The most distinctive residue of this site is an aspartate, the only acid in a patch otherwise supplied with arginine and lysine. It sits in a loop of cyclic pyranopterin monophosphate synthase, a bacterial enzyme that works in molybdenum cofactor biosynthesis. Beside the loop runs a helix that shows small and greasy side chains as well as charged ones, and beyond it lies a strand edge of small residues.

Target sequence: MTDNAFNHLDQNGHAHMVNVTPKEPTHRRAVARCKVMMRPATVQAVANREMKKGDVLAVARVAGIQAAKRTSDMIPLCHPLMISAVSVNFELGDDFIAIEACVEVVDRTGVEMEALHACSTAALTVYDMCKSADREMTIADLTLWEKSGGRSGSYQRVGNIS

The binder is a 70-residue minibinder, with a loop leading into its second helix and a third helix following.

Starting binder sequence: DDDLEKLFANLDIDENSPIHKGLKEVLEELVKRYRELKKEAKKSGDSEELREFEKTFKRVVKAIKDILKN

This is the structural model for those sequences.
């Protein structure tokens, strides 16, 4: 009763060995955002589905989902994860397409890199599908906006959401 | 909608998976766009845009199949 909280691991020298309970998986979430800057006419062509290669946003969404699941193939220090949810969403501004990727997992490690990878790959796909119509696009502001779960607690960047 | 049902019958979609549900929504939008392009090609006699879309559609379906296997 006395020292039980303190005696759980240190009382016999190999207490650290007794505390071999692995980390508990927790629900983890990460959100990344970026923008593809482009001419207003290019944004309108995407909105109206006028690109010859097809529906830009639909293809970019698939690319982002694929990237999230394949992050460990591309980023050497990322381990494979059984990702439980991926969403890739778009907002069309006057001269940009904003991209937001959200990735969720139940695991012992976070999904920040999966969210960033999904967001960036979706942006590259928008770029690729629009490049014949707009030669001077810029992918900008790839940024982690939220992480939650795990021991380090939650983080959410302060700023405008749209 | 027969085309959509046939497509989904050939894919192993888990309705309880948010990833699979999101991919299904993408496929539904692509099929809708494909049908629109078929109507436009039939009306105009110009199938160039339809042929370009079909190339993209096949590649997107392949990507989706790869996602569903994992």
């Amino acid at each position: 009763m006395t020292d039980n909280a303190f005696n759980h691991l240190d009382q016999n020298g190999h207490a650290h060995m007794v505390n071999v309970t692995p980390k508990e998986p927790t629900h983890r979430r990460a959100v990344a955002r970026c923008k593809v800057m482009m001419r207003p006419a290019t944004v309108q062509a995407v909105a109206n589905r006028e690109m010859k290669k097809g529906d830009v946003l639909a293809v970019a969404r698939v690319a982002g989902i694929q990237a999230a699941k394949r992050t460990s193939d591309m980023i050497p220090l990322c381990h494979p994860l059984m990702i439980s949810a991926v969403s890739v969403n778009f907002e069309l501004g006057d001269d940009f397409i904003a991209i937001e990727a959200c990735v969720e997992v139940v695991d012992r490690t976070g999904v920040e890199m999966e969210a960033l990878h999904a967001c960036s790959t979706a942006a590259l796909t928008v770029y690729d599908m629009c490049k014949s119509a707009d030669r001077e696009m810029t992918i900008a502001d790839l940024t982690l906006w939220e992480k939650s779960g795990g021991r380090s607690g939650s983080y959410q960047r302060v700023g405008n959401i749209s | 909608d027969d085309d959509l049902e046939k497509l989904f019958a050939n894919l192993d979609i888990d309705e309880n998976s948010p990833i699979h549900k999101g991919l299904k929504e993408v496929l539904e939008e692509l099929v809708k766009r494909y049908r629109e392009l078929k109507k436009e090609a039939k009306k105009s006699g110009d199938s160039e845009e339809l042929r370009e879309f079909e190339k993209t559609f096949k590649r997107v379906v392949k990507a989706i199949k790869d996602i569903l296997k994992n």

On the target, the acid is D55, its basic neighbours are R49, K52 and K53, the helix carries A58, V59, R61, V62, I65, Q66 and K69, and the strand offers S84, A85 and V86, with I83 just before it. Every structure and every outcome here is computed by a model that scores the interface; nothing is measured. Each round tries one swap on the incumbent, the best design so far. The starting design is the first incumbent, and the model finds no placement for it that can be trusted.

Round one: what happens with R51->D, on binder helix 3? The swap turns a positive side chain into a negative one, and with no reliable pose, R51 has no contacts to read.

Prediction: no real change, so the incumbent stays. D51 has no reliable pose either, so the contacts cannot explain the result.

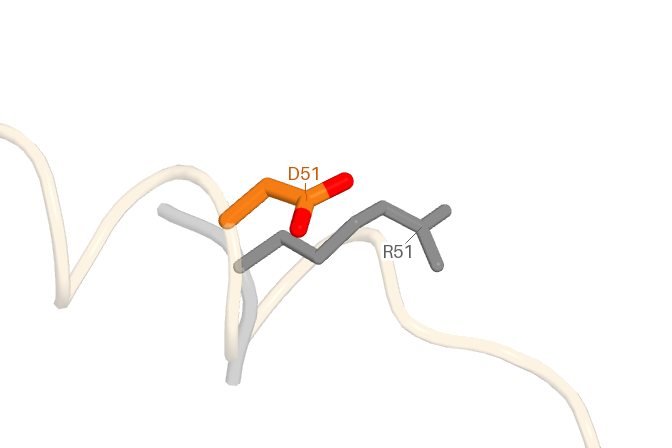
Close-up of R51->D, with the old side chain in gray and the new one in orange; no target residue (blue) is close enough to be drawn. Each close-up shows one of several predicted models, with close polar atoms joined by dashes; some don't hold up in repeat predictions, and the text doesn't count them.

Round two: what does I67->W do, near the end of helix 3? It trades a mid-sized greasy residue for a large aromatic one. The old contacts are again unknown.

Prediction: the swap ranks lower, and the incumbent stays. W67 gains no trustworthy pose. Its bulk may be hard to fit, but no contact is there to confirm it.

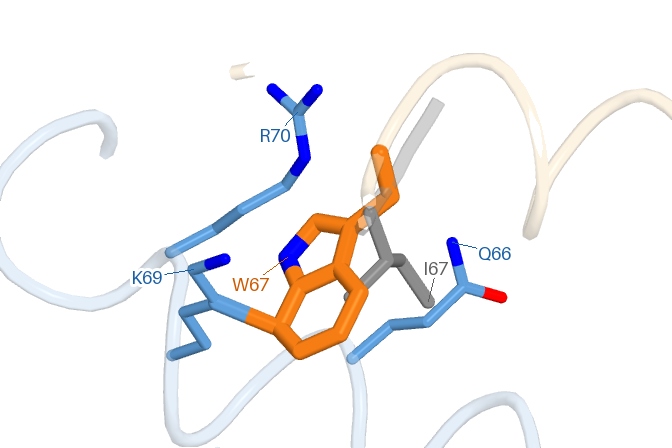
Close-up of I67->W, with the old binder laid onto the new pose and target residues Q66, K69 and R70 drawn.

Round three: how does R33->H fare, on helix 2? A long, positively charged side chain gives way to a shorter aromatic ring that can still hydrogen-bond. R33, too, has no readable contacts.

Prediction: the swap scores above the incumbent and replaces it. The model now places the binder with confidence, and H33 rests against the target's R49 and D55, with a hydrogen bond to D55. A polar ring probably suits this spot, where an acid and a base lie side by side.

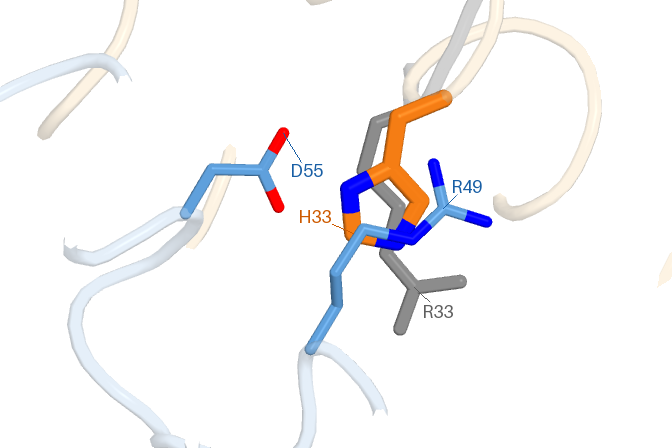
Close-up of R33->H beside target residues R49 and D55.

Round four: can helix 3 take K62->P? K62 makes no lasting contact with the target, and proline is usually awkward inside a helix.

Prediction: the predicted effect is neutral, and the incumbent stays. P62 touches nothing on the target either, but contacts shift elsewhere. P18 meets A85, F57 meets V59, and D66 hydrogen-bonds to Q66, while L23 leaves I65, L30 leaves D55 and I67 leaves K69. These gains and losses may roughly cancel.

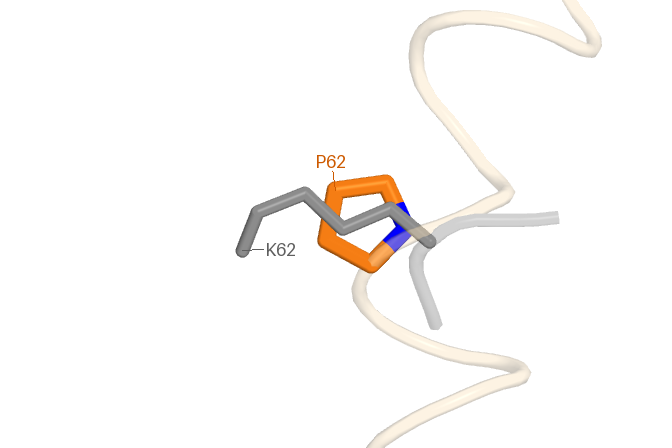
Close-up of K62->P; no target residue is close enough to be drawn.

Round five: what does E52->D change, on helix 3? The charge stays and the side chain becomes shorter. The binder's E52 lightly touches two target lysines, K52 and K53.

Prediction: this swap is expected to reduce affinity, and the incumbent stays. D52 keeps only a light touch on the target's K52. The shorter acid probably reaches the lysines less well.

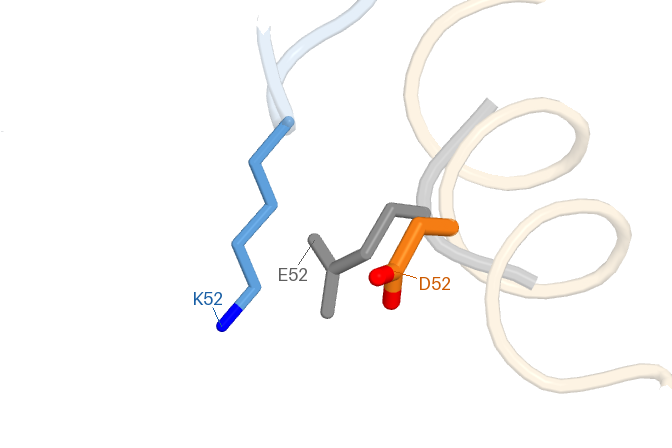
Close-up of the binder swap E52->D beside target residue K52.

Round six: what follows from E36->P, on helix 2? E36 forms a salt bridge with the target's R49.

Prediction: the swap ranks lower, and the incumbent stays. P36 has no lasting contact with the target, and L30 also loses its hold on D55. The swap both removes a charge and puts a proline inside a helix, and this round cannot tell which matters.

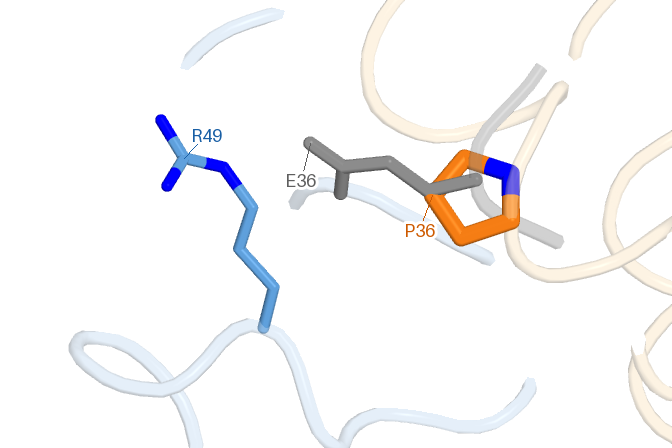
Close-up of E36->P beside target residue R49.

Round seven: does L30->Q, on helix 2, help or hurt? It makes a greasy side chain polar at similar length. L30 lies against D55 and A58.

Prediction: the score barely moves, and the incumbent stays. Q30 still lies against A58 and now hydrogen-bonds to D55. E29 gains a salt bridge with R49, and D66 a hydrogen bond to Q66, but H33 loses both its contact and its hydrogen bond with D55. The new polar contacts probably make up for those lost.

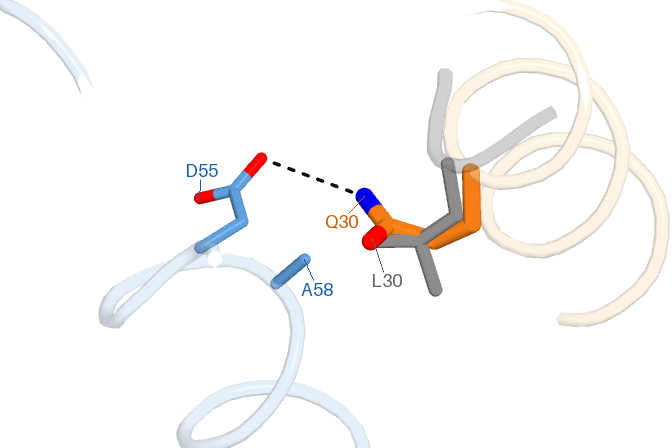
Close-up of L30->Q beside target residues D55 and A58.

Round eight: what does I19->V do, in the loop before helix 2? It trims one carbon from a greasy side chain that nestles against I83, S84 and A85.

Prediction: the swap is predicted to diminish binding by a wide margin, and the incumbent stays. The model no longer finds a reliable pose, so V19 has no contacts to compare. Valine may fill the space less well, though so large a drop from so small a trim is not fully explained.

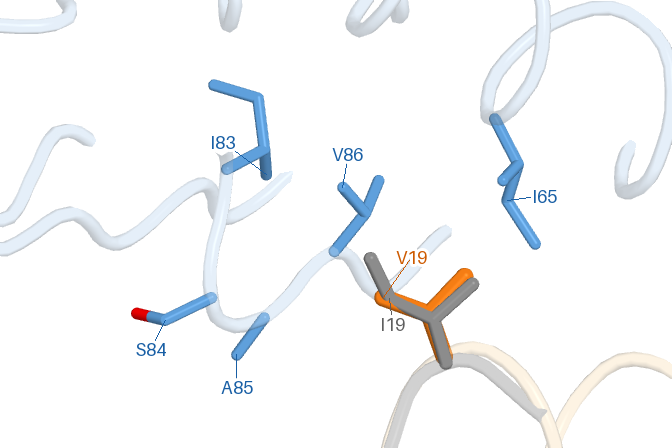
Close-up of I19->V with target residues I65, I83, S84, A85 and V86 drawn.

Round nine: what about V26->A, on helix 2? It, too, shortens a greasy side chain, one that lies against A58, R61 and V62.

Prediction: the swap is expected to enhance affinity, and it becomes part of the incumbent. A26 itself keeps only A58. Elsewhere, P18 meets A85, and the backbone of I67 hydrogen-bonds to K69. The smaller side chain may let the binder settle into a better overall fit, even with fewer contacts of its own.

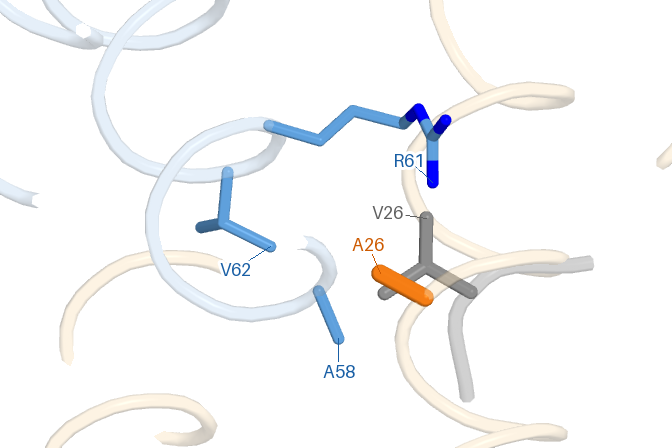
Close-up of V26->A beside target residues A58, R61 and V62.

Round ten: can G22->D work near the start of helix 2? It puts a charged side chain where there was none. G22 only grazes R61 and I65.

Prediction: the predicted effect is negative, and the incumbent stays. D22 now leans on S87. Added size and charge may not suit a spot next to greasy I65.

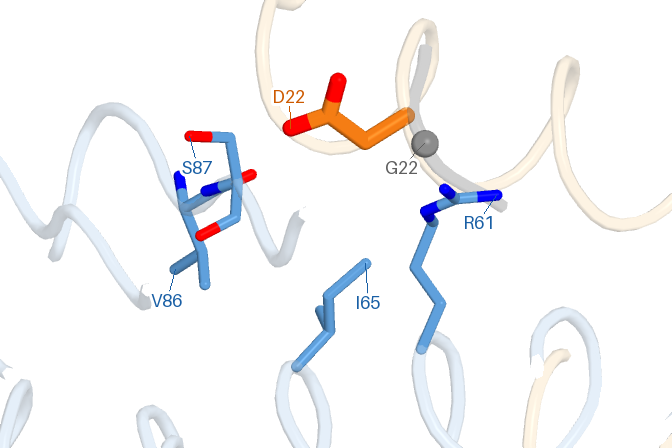
Close-up of G22->D with target residues R61, I65, V86 and S87 drawn.

Round eleven: what does I67->Q do? In the incumbent, I67 lies against I65, Q66 and K69, and its backbone hydrogen-bonds to K69. Glutamine is polar where isoleucine is greasy.

Prediction: the swap scores far below the incumbent, which stays. The reliable pose is gone, so Q67 has no contacts to report. A polar side chain is probably a poor partner for I65.

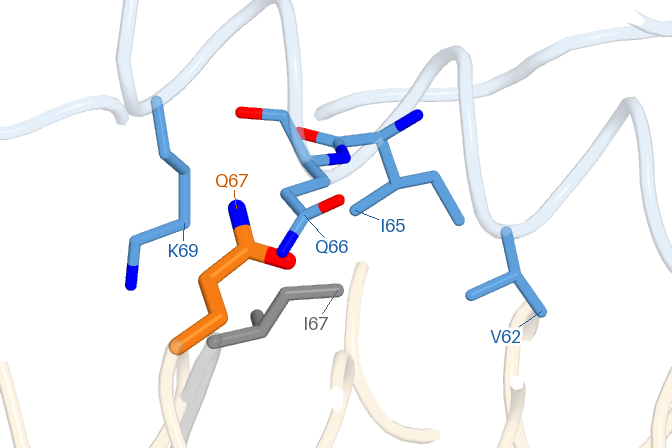
Close-up of I67->Q, with the variant laid onto the earlier design's pose and target residues V62, I65, Q66 and K69 drawn.

Round twelve: does D1->S matter? It removes a negative charge at the very start of the binder, in a loop where D1 has no lasting contact with the target.

Prediction: the two designs rank level, and the incumbent stays. S1 makes no lasting contact either, which fits a position that seems to play no direct part in the interface.

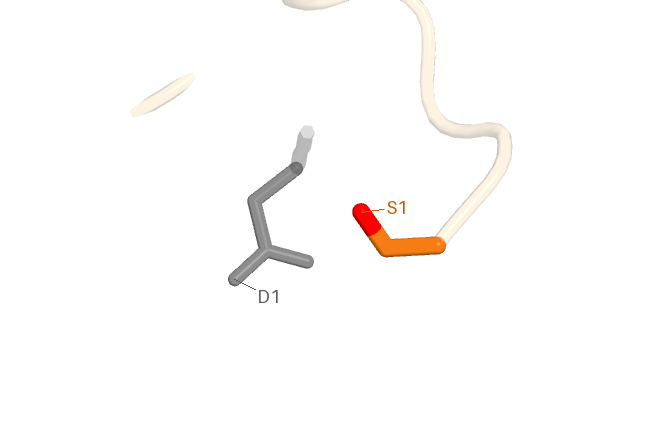
Close-up of D1->S, with the old binder laid onto the new pose; no target residue is close enough to be drawn.

Round thirteen: what does E36->V do, at the helix 2 position that forms a salt bridge with R49? This swap removes the charge without bringing in a proline.

Prediction: there is next to no change, and the incumbent stays. V36 has no lasting contact with the target. The salt bridge therefore seems to add little to the score, which makes proline itself the likelier problem in round six, although the incumbent has changed since then.

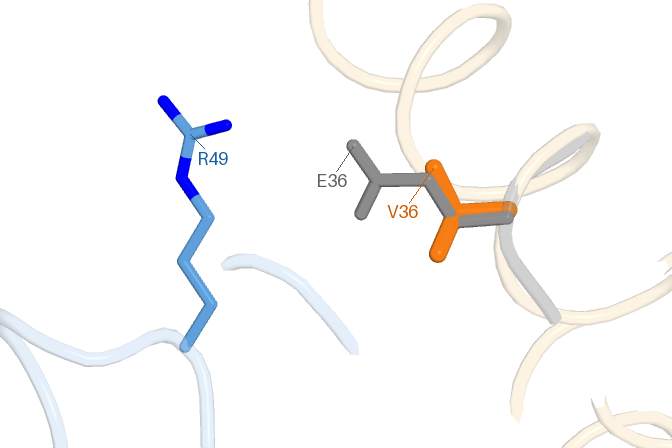
Close-up of E36->V beside target residue R49.

Round fourteen: how does H20->Y do, at the start of helix 2? It installs a larger aromatic ring. H20 makes no lasting contact with the target.

Prediction: the swap ranks higher and joins the incumbent. Y20 touches K69 lightly. P18 gains a backbone-to-backbone hydrogen bond with V86, while the backbone of I67 loses its bond to K69. The larger ring probably reaches the target better, but so light a touch explains the gain only in part.

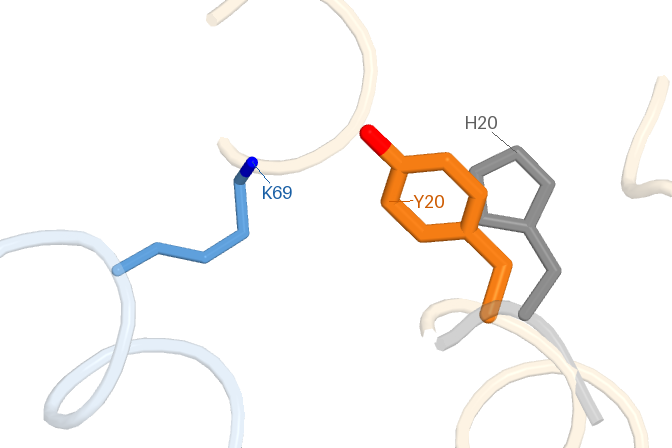
Close-up of H20->Y beside target residue K69.

Round fifteen: what does E29->S cost or gain, on helix 2? It replaces a long acid with a short, neutral, polar side chain. E29 brushes D55, A58 and R61.

Prediction: the swap is predicted to diminish binding, and the incumbent stays. S29 does form hydrogen bonds to R49 and D55, but L30 and H33 both lose their contacts with D55, including the hydrogen bond from H33. Losing a negative charge close to R61 may also count against it.

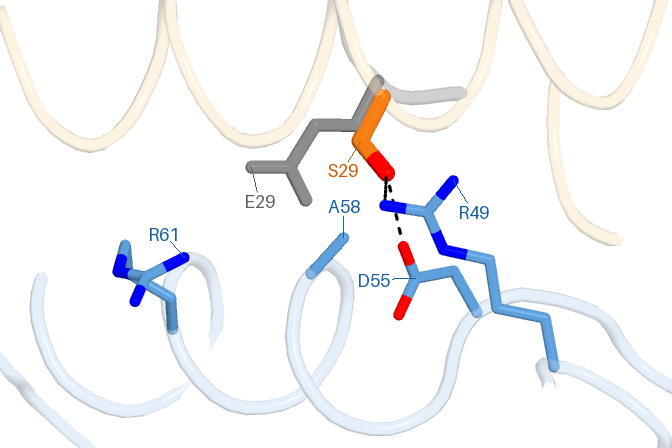
Close-up of E29->S with target residues R49, D55, A58 and R61 drawn.

Round sixteen: what does A63->V do, on helix 3? It adds a little greasy bulk where A63 just reaches V62 and Q66.

Prediction: the predicted effect is positive, and the swap joins the incumbent. V63 has the same light contacts with V62 and Q66, so the contacts do not explain the gain. Extra greasy surface near V62 is a possible reason.

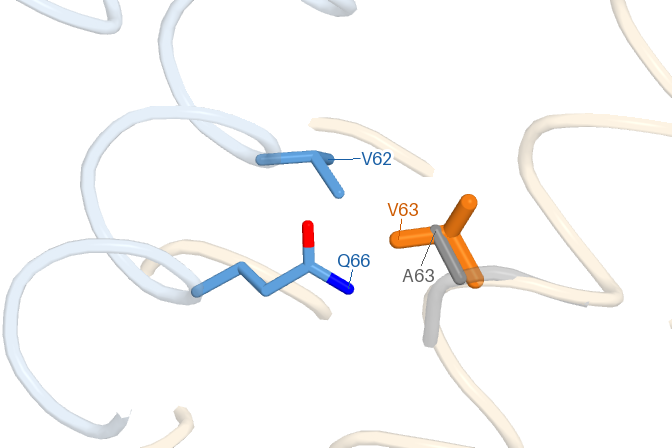
Close-up of A63->V beside target residues V62 and Q66.

Round seventeen: does G22->D fare any differently on the changed incumbent? G22 still only grazes R61 and I65.

Prediction: it scores far below the incumbent, which stays. D22 actually gains contacts, lying against R61 and S87 and hydrogen-bonding to the backbone of V88. V63 also meets Q66, and I67 meets I65. Against that, P18 loses its backbone bond with V86. The new side chain may push the neighbouring loop out of place, but the contacts alone do not account for so large a drop.

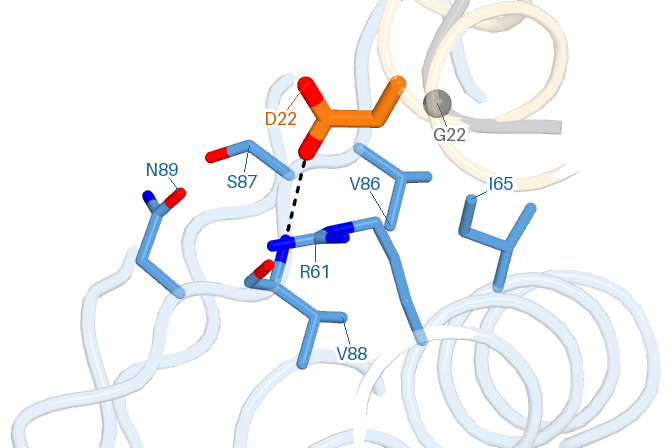
Close-up of G22->D with target residues R61, I65, V86, S87, V88 and N89 drawn.

Round eighteen: is L30->I a safe exchange? Both side chains are greasy and equal in size, but isoleucine branches closer to the backbone. L30 lies against D55 and A58.

Prediction: the swap is expected to reduce affinity strongly, and the incumbent stays. I30 keeps A58 but loses D55. D66 gains a salt bridge with R70, and P18 loses its backbone bond with V86. The different shape probably keeps isoleucine from reaching D55.

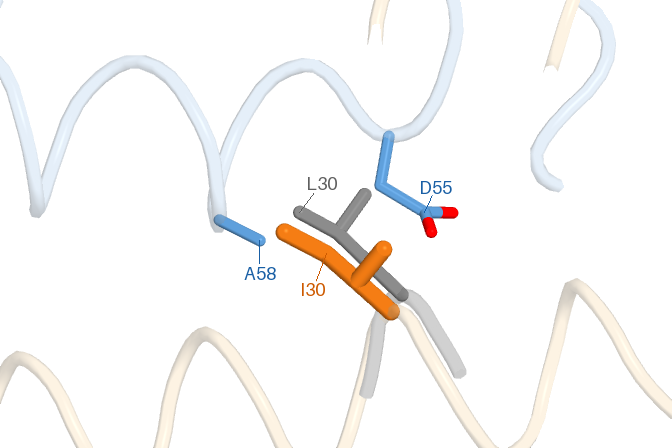
Close-up of L30->I beside target residues D55 and A58.

Round nineteen: what does K32->D do, on helix 2? It reverses a charge, at a position where K32 has no lasting contact with the target.

Prediction: the score hardly changes, and the incumbent stays. D32 makes no lasting contact either, so the reversed charge seems to lie too far from the site to matter.

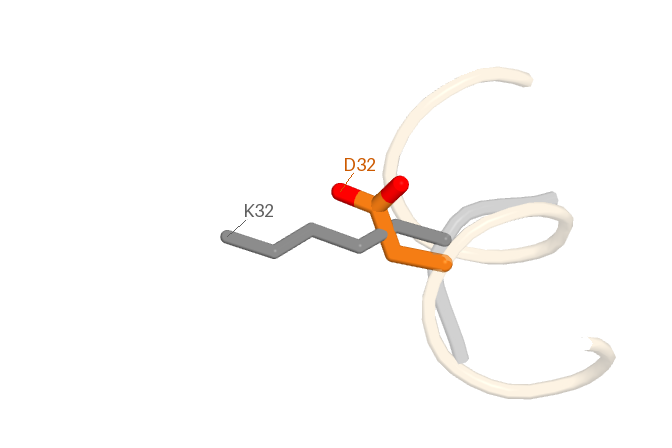
Close-up of K32->D; no target residue is close enough to be drawn.

The overall best is therefore the incumbent from round sixteen, which carries H33, A26, Y20 and V63 and ranks far above the starting design.

Final binder sequence: DDDLEKLFANLDIDENSPIYKGLKEALEELVKHYRELKKEAKKSGDSEELREFEKTFKRVVKVIKDILKN

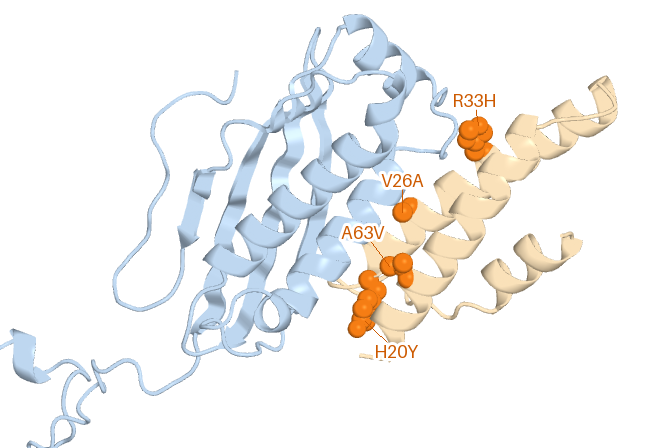
The whole final complex, with the target in pale blue, the binder in pale orange, and the side chains that differ from the start as orange spheres.

What does this target want from a binder? The predictions favor a polar, ring-bearing residue at binder position 33, where H33 meets R49 and D55. Next to it, position 30 needs a side chain that reaches both D55 and A58. Leucine does so, glutamine ranks level with it, and isoleucine falls well short. An acid is favored at 29, where E29 forms a salt bridge with R61 in the final model, and at 52, where glutamate outranks the shorter aspartate.

The greasy contacts need a close fit. Position 19 favors isoleucine against I83 and S84, and position 67 favors it beside Q66 and K69, since both a larger aromatic and a polar replacement rank lower there. L23, V60 and I64 also cover the greasy face around V62, though no swap tests them. Small is better at 26, where alanine sits against A58, while valine at 63 and tyrosine at 20 help for reasons the contacts show only in part.

The predictions advise against aspartate at 22, which ranks lower on two different incumbents, and against proline at 36. The salt bridge from E36 looks dispensable, and positions 1, 32 and 62 tolerate the single swap tried at each. Whether any of these designs really binds remains unknown until someone tests it.